Substitutions in a minibinder against a bacterial peroxiredoxin

The target was a bacterial thioredoxin-dependent peroxiredoxin, or possibly one domain of it: MLQVGEAVPELVLNDQEGKATTLSDLIGETGLIVYFYPADFTPVCTREACTFRDQWPDLTALGVRVVGISPQDEGSHARFAAEHELPFPLLADPEKVAIKAFGVQGPLGIGVRRATFLVGKDGKVKARAVADFFLGDHKALIEQVLRGGEAGH

The starting design was a 70-residue helical minibinder: SMTLEDAANRVYELFDEKIEKYALKKGMSIDEVADLIYDEAKNILKDYMSEKGIRIYFNLLVEQMKEEYQ

Co-folded model of the target and the binder:
């Protein structure tokens, strides 16, 4: 798994509109939240996406952007984003290029672990939360960003 | 649905959903949640893995979930 202090790999994936998107170009003035999830339209993934949506104005004010990544195709992502009015890109990773590069595969390389990474403006991982969305690890990361927007680190 | 990867990700979401409902809210162990969902997980995976392969994969997934939800 990609560790704190390691550089995020340069990756190009299509967003929900079919637009080729370079992951490093999404990094805002302060940073980028990259979150991985297993499947569109499922209850846990929906709550996670809606949490980021609801916090979007505050994150944007801090110069922090958000991107979601899962293996489903652009059409699934487009419907998911439209249904929940998600203001951030969802990148299609059907070949699991980003999933492998971040090291968030399931057992035997099959499936996708739920994981969230905070990437700094230098393109390096500043923090990560693996699993435990409802045990607070992902929520704590978001709150740390919102509270720790101090000094633009 | 269409691929092994898609089927595995559906099993992941099923497990996350039932962990929320039964483990986090009602105190069921991860092993007990796993036993509860095994037949449904097997049915999702049956077109992509042998029955023996499903047991091996699911047991590894259970161990991963224990690490994630500890």
């Amino acid at each position: 798994m990609l560790q704190v202090g390691e550089a995020v790999p340069e990756l190009v994936l299509n967003d929900q509109e079919g637009k080729a998107t370079t992951l490093s170009d999404l990094i805002g003035e302060t940073g980028l939240i990259v979150y991985f999830y297993p499947a569109d339209f499922t209850p846990v993934c929906t709550r996670e996406a809606c949490t980021f949506r609801d916090q979007w104005p505050d994150l944007t004010a801090l110069g922090v952007r958000v991107v979601g990544i899962s293996p489903q195709d652009e059409g699934s992502h487009a419907r998911f984003a439209a249904e929940h009015e998600l203001p951030f890109p969802l990148l299609a990773d059907p070949e699991k290029v980003a999933i492998k590069a971040f090291g968030v595969q399931g057992p035997l390389g099959i499936g996708v672990r739920r994981a969230t990474f905070l990437v700094g403006k230098d393109g390096k991982v500043k923090a990560r939360a693996v699993a435990d969305f409802f045990l607070g690890d992902h929520k704590a990361l978001i709150e740390q960003v919102l509270r720790g927007g101090e000094a633009g680190h | 649905s269409m691929t092994l990867e898609d089927a595995a990700n559906r099993v992941y979401e099923l497990f996350d959903e039932k962990i929320e409902k039964y483990a986090l809210k009602k105190g069921m162990s991860i092993d007990e949640v796993a036993d509860l969902i095994y037949d449904e997980a097997k049915n999702i995976l049956k077109d992509y893995m042998s029955e023996k392969g499903i047991r091996i994969y699911f047991n590894l997934l259970v161990e991963q979930m224990k690490e994630e939800y500890q």

The site centred on the target's stretch from Gly106 to Arg114, where nonpolar Pro107, Leu108 and Ile110 lie among glycines, followed by Arg113 and Arg114. Around it were the target's Lys96 and a region running from Pro38 through Thr42, Pro43 and Val44 to Arg47. The binder met this surface with its first and third helices. All structures and binding effects here are model predictions, and experiments might show otherwise. Each mutant was built on, and compared with, the best design up to that point, called the parent sequence.

According to the prediction, Gln64Asn made the binder no better or worse at holding the target. Gln64, on the third helix, had rested against the target's Pro107 and Arg113, and the shorter asparagine reached only Arg113. Binder Tyr12 meanwhile exchanged target Gly106 and Pro107 for Arg114, including a backbone hydrogen bond, which may have offset the loss. The parent sequence was kept.

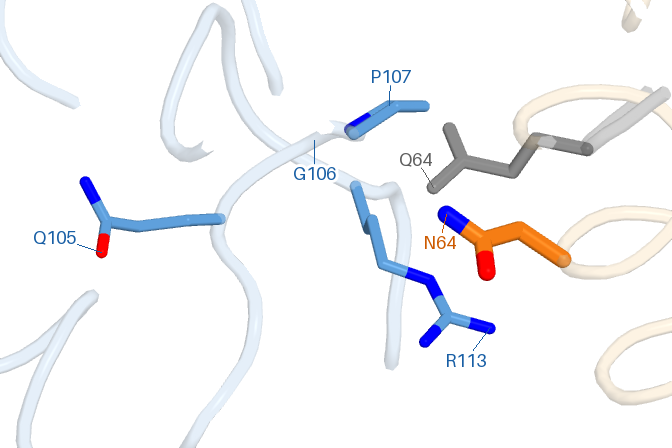
Gln64Asn near target Pro107 and Arg113, with the old side chain in gray, the new one in orange and target residues in blue. These views use one predicted model apiece and draw its polar contacts as dashes; some don't hold up in repeat predictions, and the text doesn't count them.

If Leu4Ile, Glu5Arg and Glu20Ile were made together, binding would probably be severely compromised. These first-helix residues had supplied packing on target Ile110 and salt bridges to target Lys96 and Arg47, respectively. The mutant could not be placed reliably on the target and was dropped. Losing two acids that faced positive residues is a plausible cause, though the substitutions were not separated.

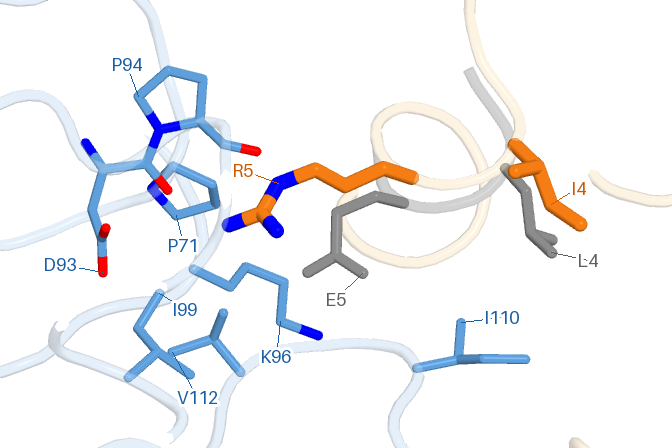
Glu5Arg and Leu4Ile near target Lys96 and Ile110, with the mutant laid onto the earlier design's pose.

Leu61Phe yielded a binder predicted to be about equivalent to the parent sequence. Leu61, on the third helix, had packed against target Pro107, whereas the phenylalanine only grazed it, and binder Tyr12 also lost touch with that proline. The larger ring brought no evident benefit, and leucine stayed.

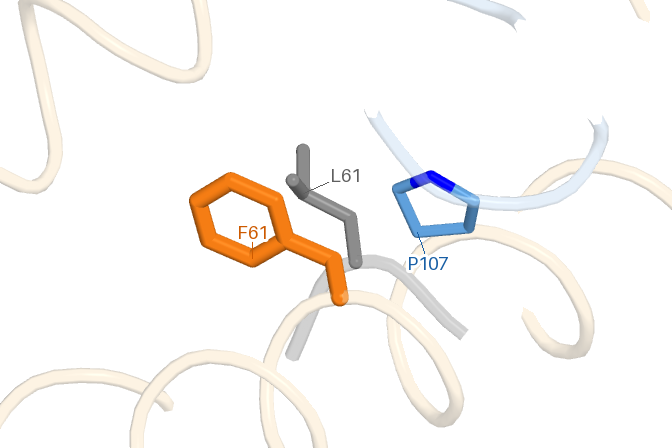
Leu61Phe beside target Pro107.

The Leu61Met mutant performed better than the parent sequence in the prediction. Methionine also made only glancing contact with target Pro107, while binder Tyr12, Glu13 and Leu60 lost their packing on target Pro107, Val44 and Leu108, respectively. A flexible, unbranched side chain may fit more easily here, but the contacts did not explain the gain. This mutant became the parent sequence.

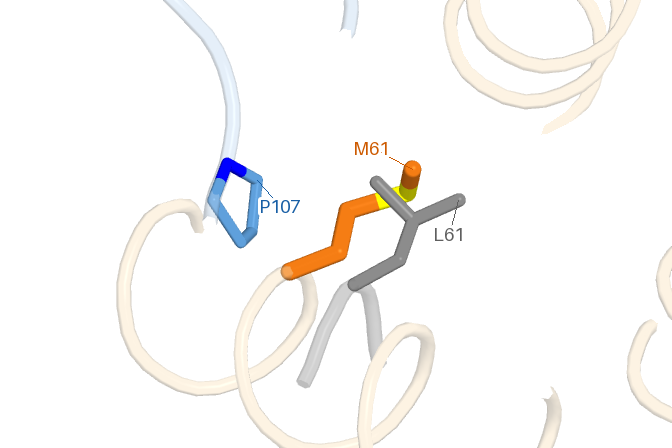
Leu61Met beside target Pro107.

Asn9Asp was predicted to make the binder worse at holding the target. On the first helix, aspartate kept both the packing on target Pro38 and the hydrogen bond to the backbone of target Val112. With those contacts intact, the cost may have come from holding a charge against a proline and backbone in this pose, where a neutral amide is easier to accommodate. The substitution was not kept.

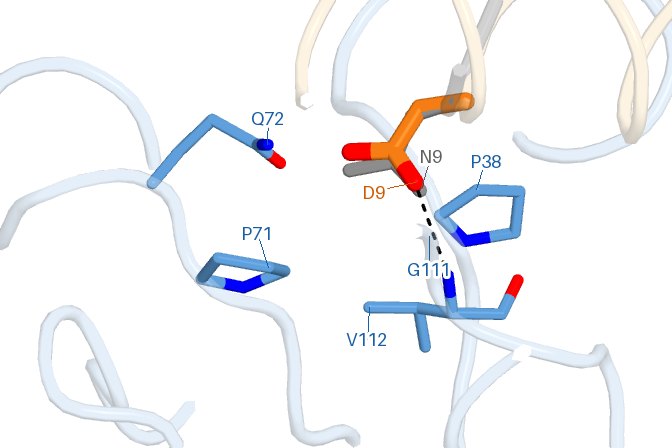
Asn9Asp near target Pro38, Gln72 and Val112.

With Glu13Met, Ile19Ala and Glu68Arg combined, binding would probably be compromised. Glu13 had hydrogen-bonded to target Thr42 and the backbone of Val44 and formed a salt bridge with Arg114. Methionine replaced these bonds with packing on target Pro38, Thr42 and Cys45. Glu68, late in the third helix, had paired with target Arg113, and its replacement put a positive charge near target Arg114, albeit with a backbone hydrogen bond. Position 19 had no consistent contact either way. Removing two acids near the arginines probably hurt, and the parent sequence stood.

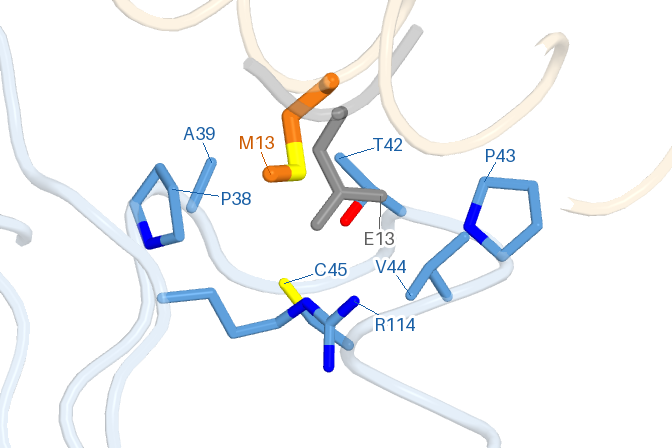
Glu13Met near target Pro38, Thr42, Val44, Cys45 and Arg114.

Gln64Glu gave a binder whose predicted affinity roughly matched that of the parent sequence. Glutamate gained a salt bridge to target Arg113 but gave up the contact with target Gly106 and the hydrogen bond to the backbone of target Gln105 that glutamine made in this parent. One polar interaction seemed to have been traded for another, and Gln64 remained.

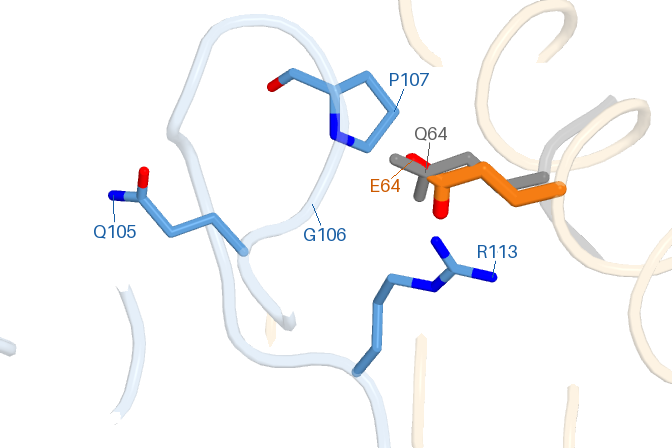
Gln64Glu near target Gln105, Gly106, Pro107 and Arg113.

Against the target, the Leu60Gly mutant was predicted to outperform the parent sequence. Removing this third-helix side chain left little contact with target Pro107, but binder Glu13 gained packing on target Pro43 and Val44. Glycine usually destabilizes a helix, so the result was not an obvious one; perhaps less bulk let the binder settle differently. Gly60 was carried forward alongside Met61.

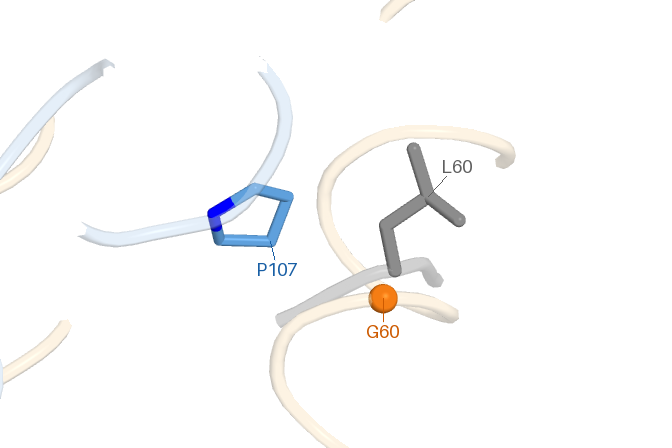
Leu60Gly beside target Pro107.

According to the prediction, Glu5Arg, Ala8Gly and Glu17Val together made the binder much worse at holding the target. No reliable pose emerged. Ala8 had only brushed target Ile110 and Gly111, and Glu17 target Val44, whereas Glu5 had a salt bridge to target Lys96 and a hydrogen bond to the backbone of Gly111. The charge reversal was the likeliest culprit, although glycine could also have weakened the first helix. None was retained.

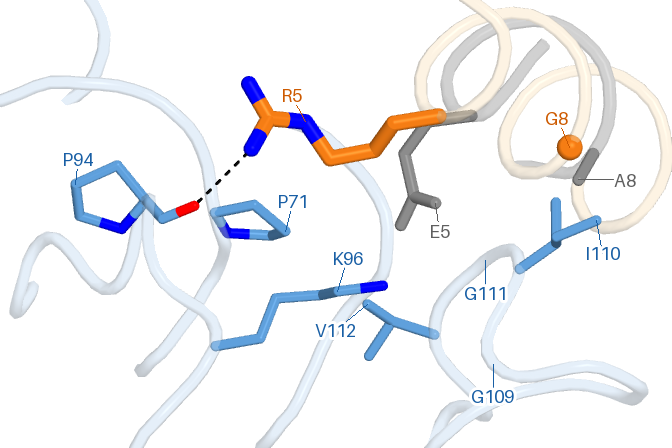
Glu5Arg and Ala8Gly near target Lys96, Ile110 and Gly111.

If Met61Phe were made, binding would probably be badly compromised. Methionine packed on target Pro107 in this parent, and phenylalanine scarcely reached it. The ring had been neutral against leucine earlier, but it was now competing with methionine and sitting next to Gly60. Position 61 may matter more without Leu60, though the contact change was small for so large an effect. Met61 stayed.

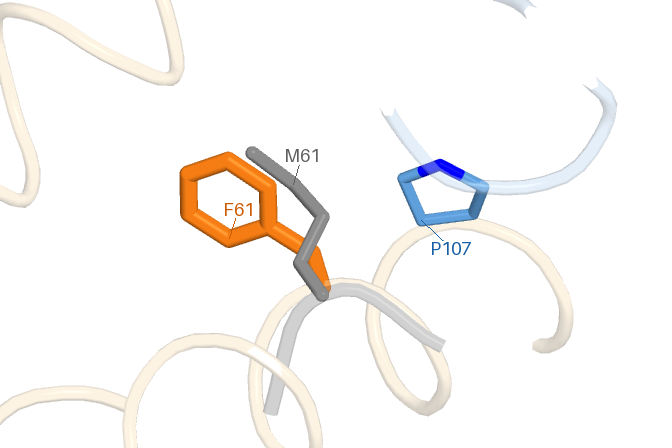
Met61Phe beside target Pro107.

Asn43Asp yielded a binder computed to be on a level with the parent sequence. This position lay on the binder's second helix, and neither residue made lasting contact with the target. An extra negative charge there apparently mattered little, and it was not adopted.

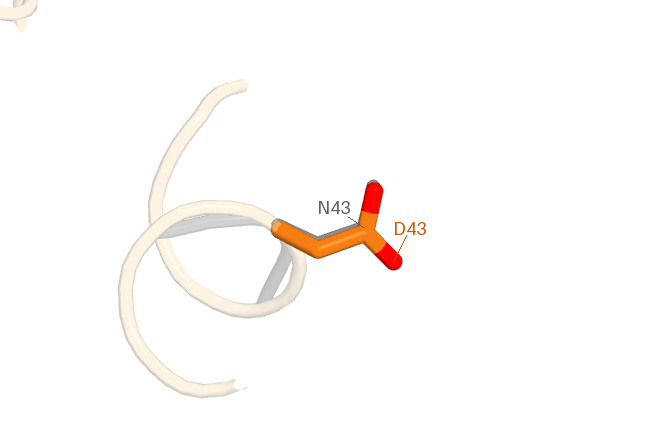
Asn43Asp, with no target residue close enough to be drawn.

The Asp16Lys mutant fared worse than the parent sequence in the prediction. Asp16, on the first helix, had packed on target Val44 and formed a salt bridge with Arg114. Lysine kept the packing and found target Asp132, but brought a like charge close to Arg114. The pose shifted, and binder Asn9 lost its hydrogen bond to target Val112. The new salt bridge apparently did not make up for this, and Asp16 was kept.

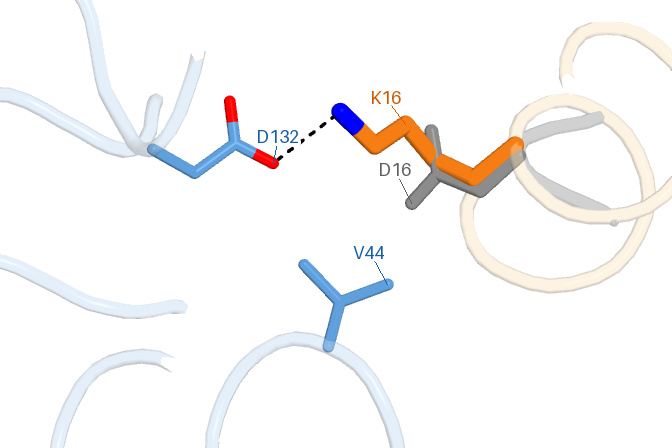
Asp16Lys near target Val44 and Asp132, with the old binder laid onto the new pose.

Tyr57Asn was predicted to leave the binder far worse at holding the target. From the third helix, the tyrosine had packed on target Pro107 and Ile110 and hydrogen-bonded to the Ile110 backbone. Asparagine only skimmed this patch, and binder Glu13 also lost its salt bridge to target Arg114. A small polar residue presumably could not replace a ring that covered nonpolar surface while reaching the backbone with its hydroxyl. Tyr57 remained.

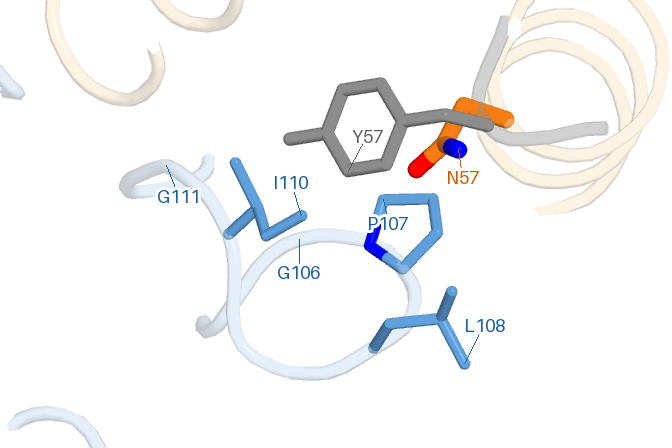
Tyr57Asn near target Pro107, Leu108 and Ile110.

With Glu5Pro, binding would probably be greatly impaired. Proline lost the salt bridge to target Lys96 and the hydrogen bond to the backbone of target Gly111, leaving only faint contacts. This single substitution pointed to the value of the glutamate, although proline could also have disturbed the start of the helix. It was discarded.

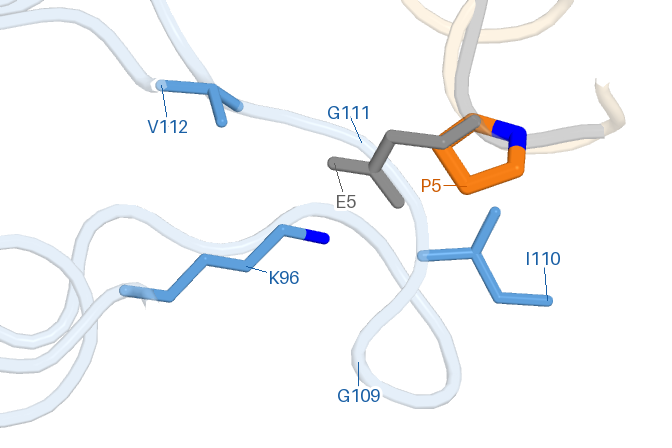
Glu5Pro near target Lys96, Ile110 and Gly111.

Leu4Ile, Glu5Lys and Met61Phe together yielded a much looser binder in the prediction. Ile4 still packed on target Ile110, but Lys5 hardly met target Lys96 and Phe61 hardly met target Pro107. The pose moved, and binder Asn9 came away from target Pro38 and Val112. Met61Phe had already been very costly alone, so the charge reversal could not take all the blame. The parent sequence was unchanged.

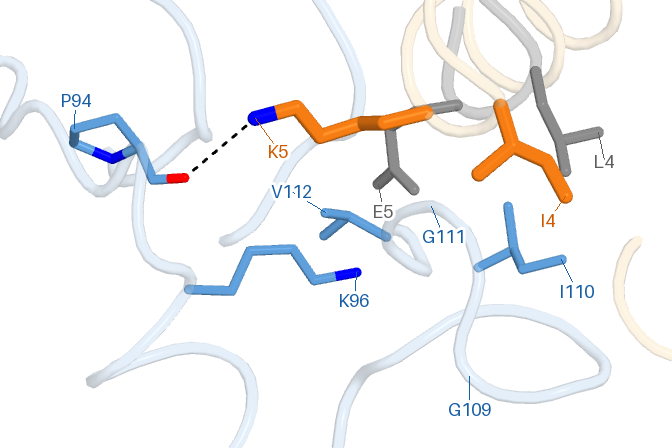
Glu5Lys and Leu4Ile near target Lys96, Ile110 and Gly111.

The mutant combining Asn9Asp, Lys26Glu and Ile56Val was predicted to perform far better than the parent sequence. The pose shifted, and Asp9 lay only loosely against target Pro38, Ala39 and Gln72, without the asparagine's backbone hydrogen bonds to Pro38 and Val112. Binder Tyr12 now packed on target Pro38 and hydrogen-bonded to the backbone of Arg114. Val56, on the third helix, packed on target Leu108, where isoleucine had made no regular contact, while position 26 stayed off the target.

Asn9Asp alone had been unfavorable in an earlier parent, so the new pose may have relieved the charge of its close contacts. No one substitution could be credited, and all three were carried forward.

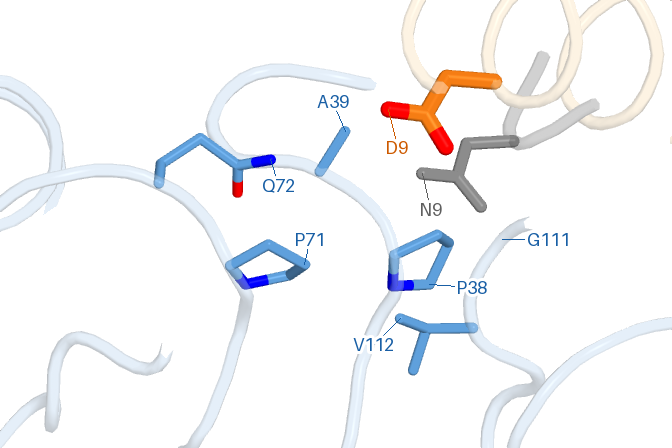
Asn9Asp near target Pro38, Ala39, Gln72 and Val112.

According to the prediction, Glu5Gln, Asp9Gln and Gly60Lys made the binder much worse at holding the target. Gln5 kept the backbone hydrogen bond to target Gly111, but its link to target Lys96 was now a hydrogen bond rather than a salt bridge. Gln9 packed on target Gln72, and Lys60 on target Pro107 and Leu108, while binder Val56 lost Leu108. Two acids removed and bulk restored at position 60 could each have contributed. The mutant was dropped.

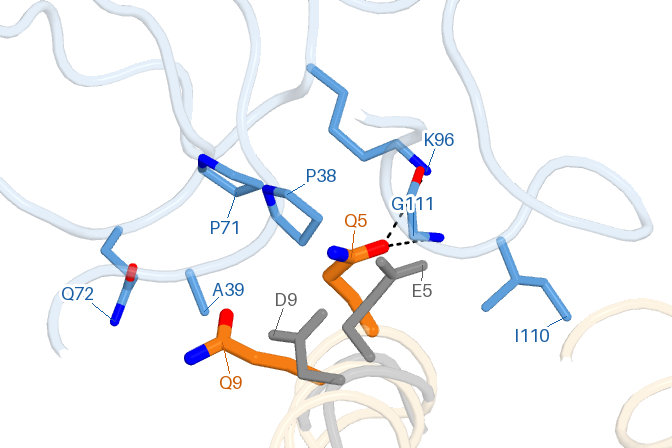
Glu5Gln and Asp9Gln near target Pro38, Gln72, Lys96 and Gly111.

If Glu68Met were made, binding would probably be heavily compromised. In this parent, Glu68 formed a salt bridge with target Arg114, and methionine merely packed against it. Added packing of binder Leu24 on target Leu135 and binder Gln64 on target Pro107 did not compensate, suggesting that the charge was what counted. Glu68 was retained.

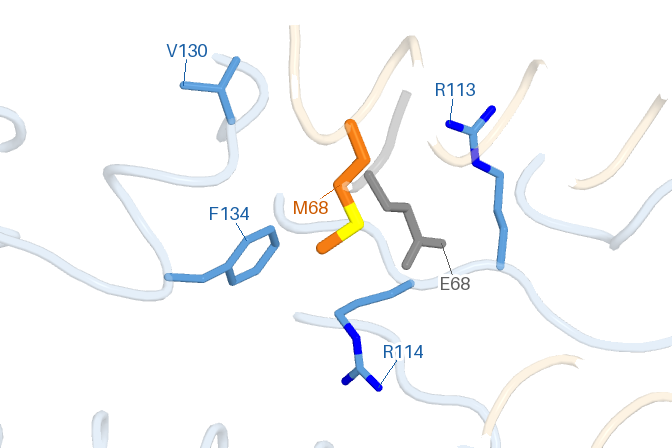
Glu68Met near target Arg113, Arg114, Val130 and Phe134.

The best design overall carried Asn9Asp, Lys26Glu, Ile56Val, Leu60Gly and Leu61Met, had a confidently modelled interface, and was predicted to bind far better than the start: SMTLEDAADRVYELFDEKIEKYALKEGMSIDEVADLIYDEAKNILKDYMSEKGIRVYFNGMVEQMKEEYQ

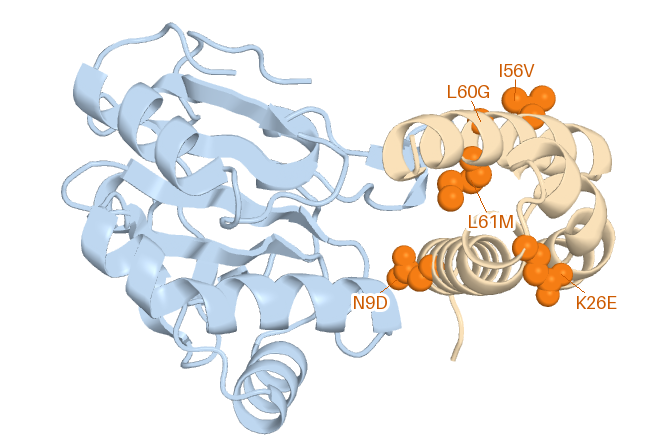
The final complex, with the target in pale blue, the binder in pale orange and side chains that differ from the start as orange spheres.

The predictions favored a binder that met the target's positive residues with acids: Glu5 for Lys96, Asp16 and Glu68 for Arg114, and, less directly tested, Glu20 for Arg47 and Glu67 for Arg113. Between these, the target's Pro107, Leu108 and Ile110 were best covered by the aromatic Tyr57 and flexible Met61, supported by Leu4 and Val56, with little bulk at position 60. Binder Tyr12 and Glu13 completed the interface against target Pro38, Thr42, Pro43 and Arg114. Position 64 tolerated each polar residue tried, and aspartate at position 9 was favored only in combination.

The predictions argued against neutralizing or reversing the acids at binder positions 5, 16 and 68, replacing Tyr57 with a small polar residue, or putting phenylalanine at position 61 beside Gly60. New contacts did not reliably help when they came at the expense of those charge pairs.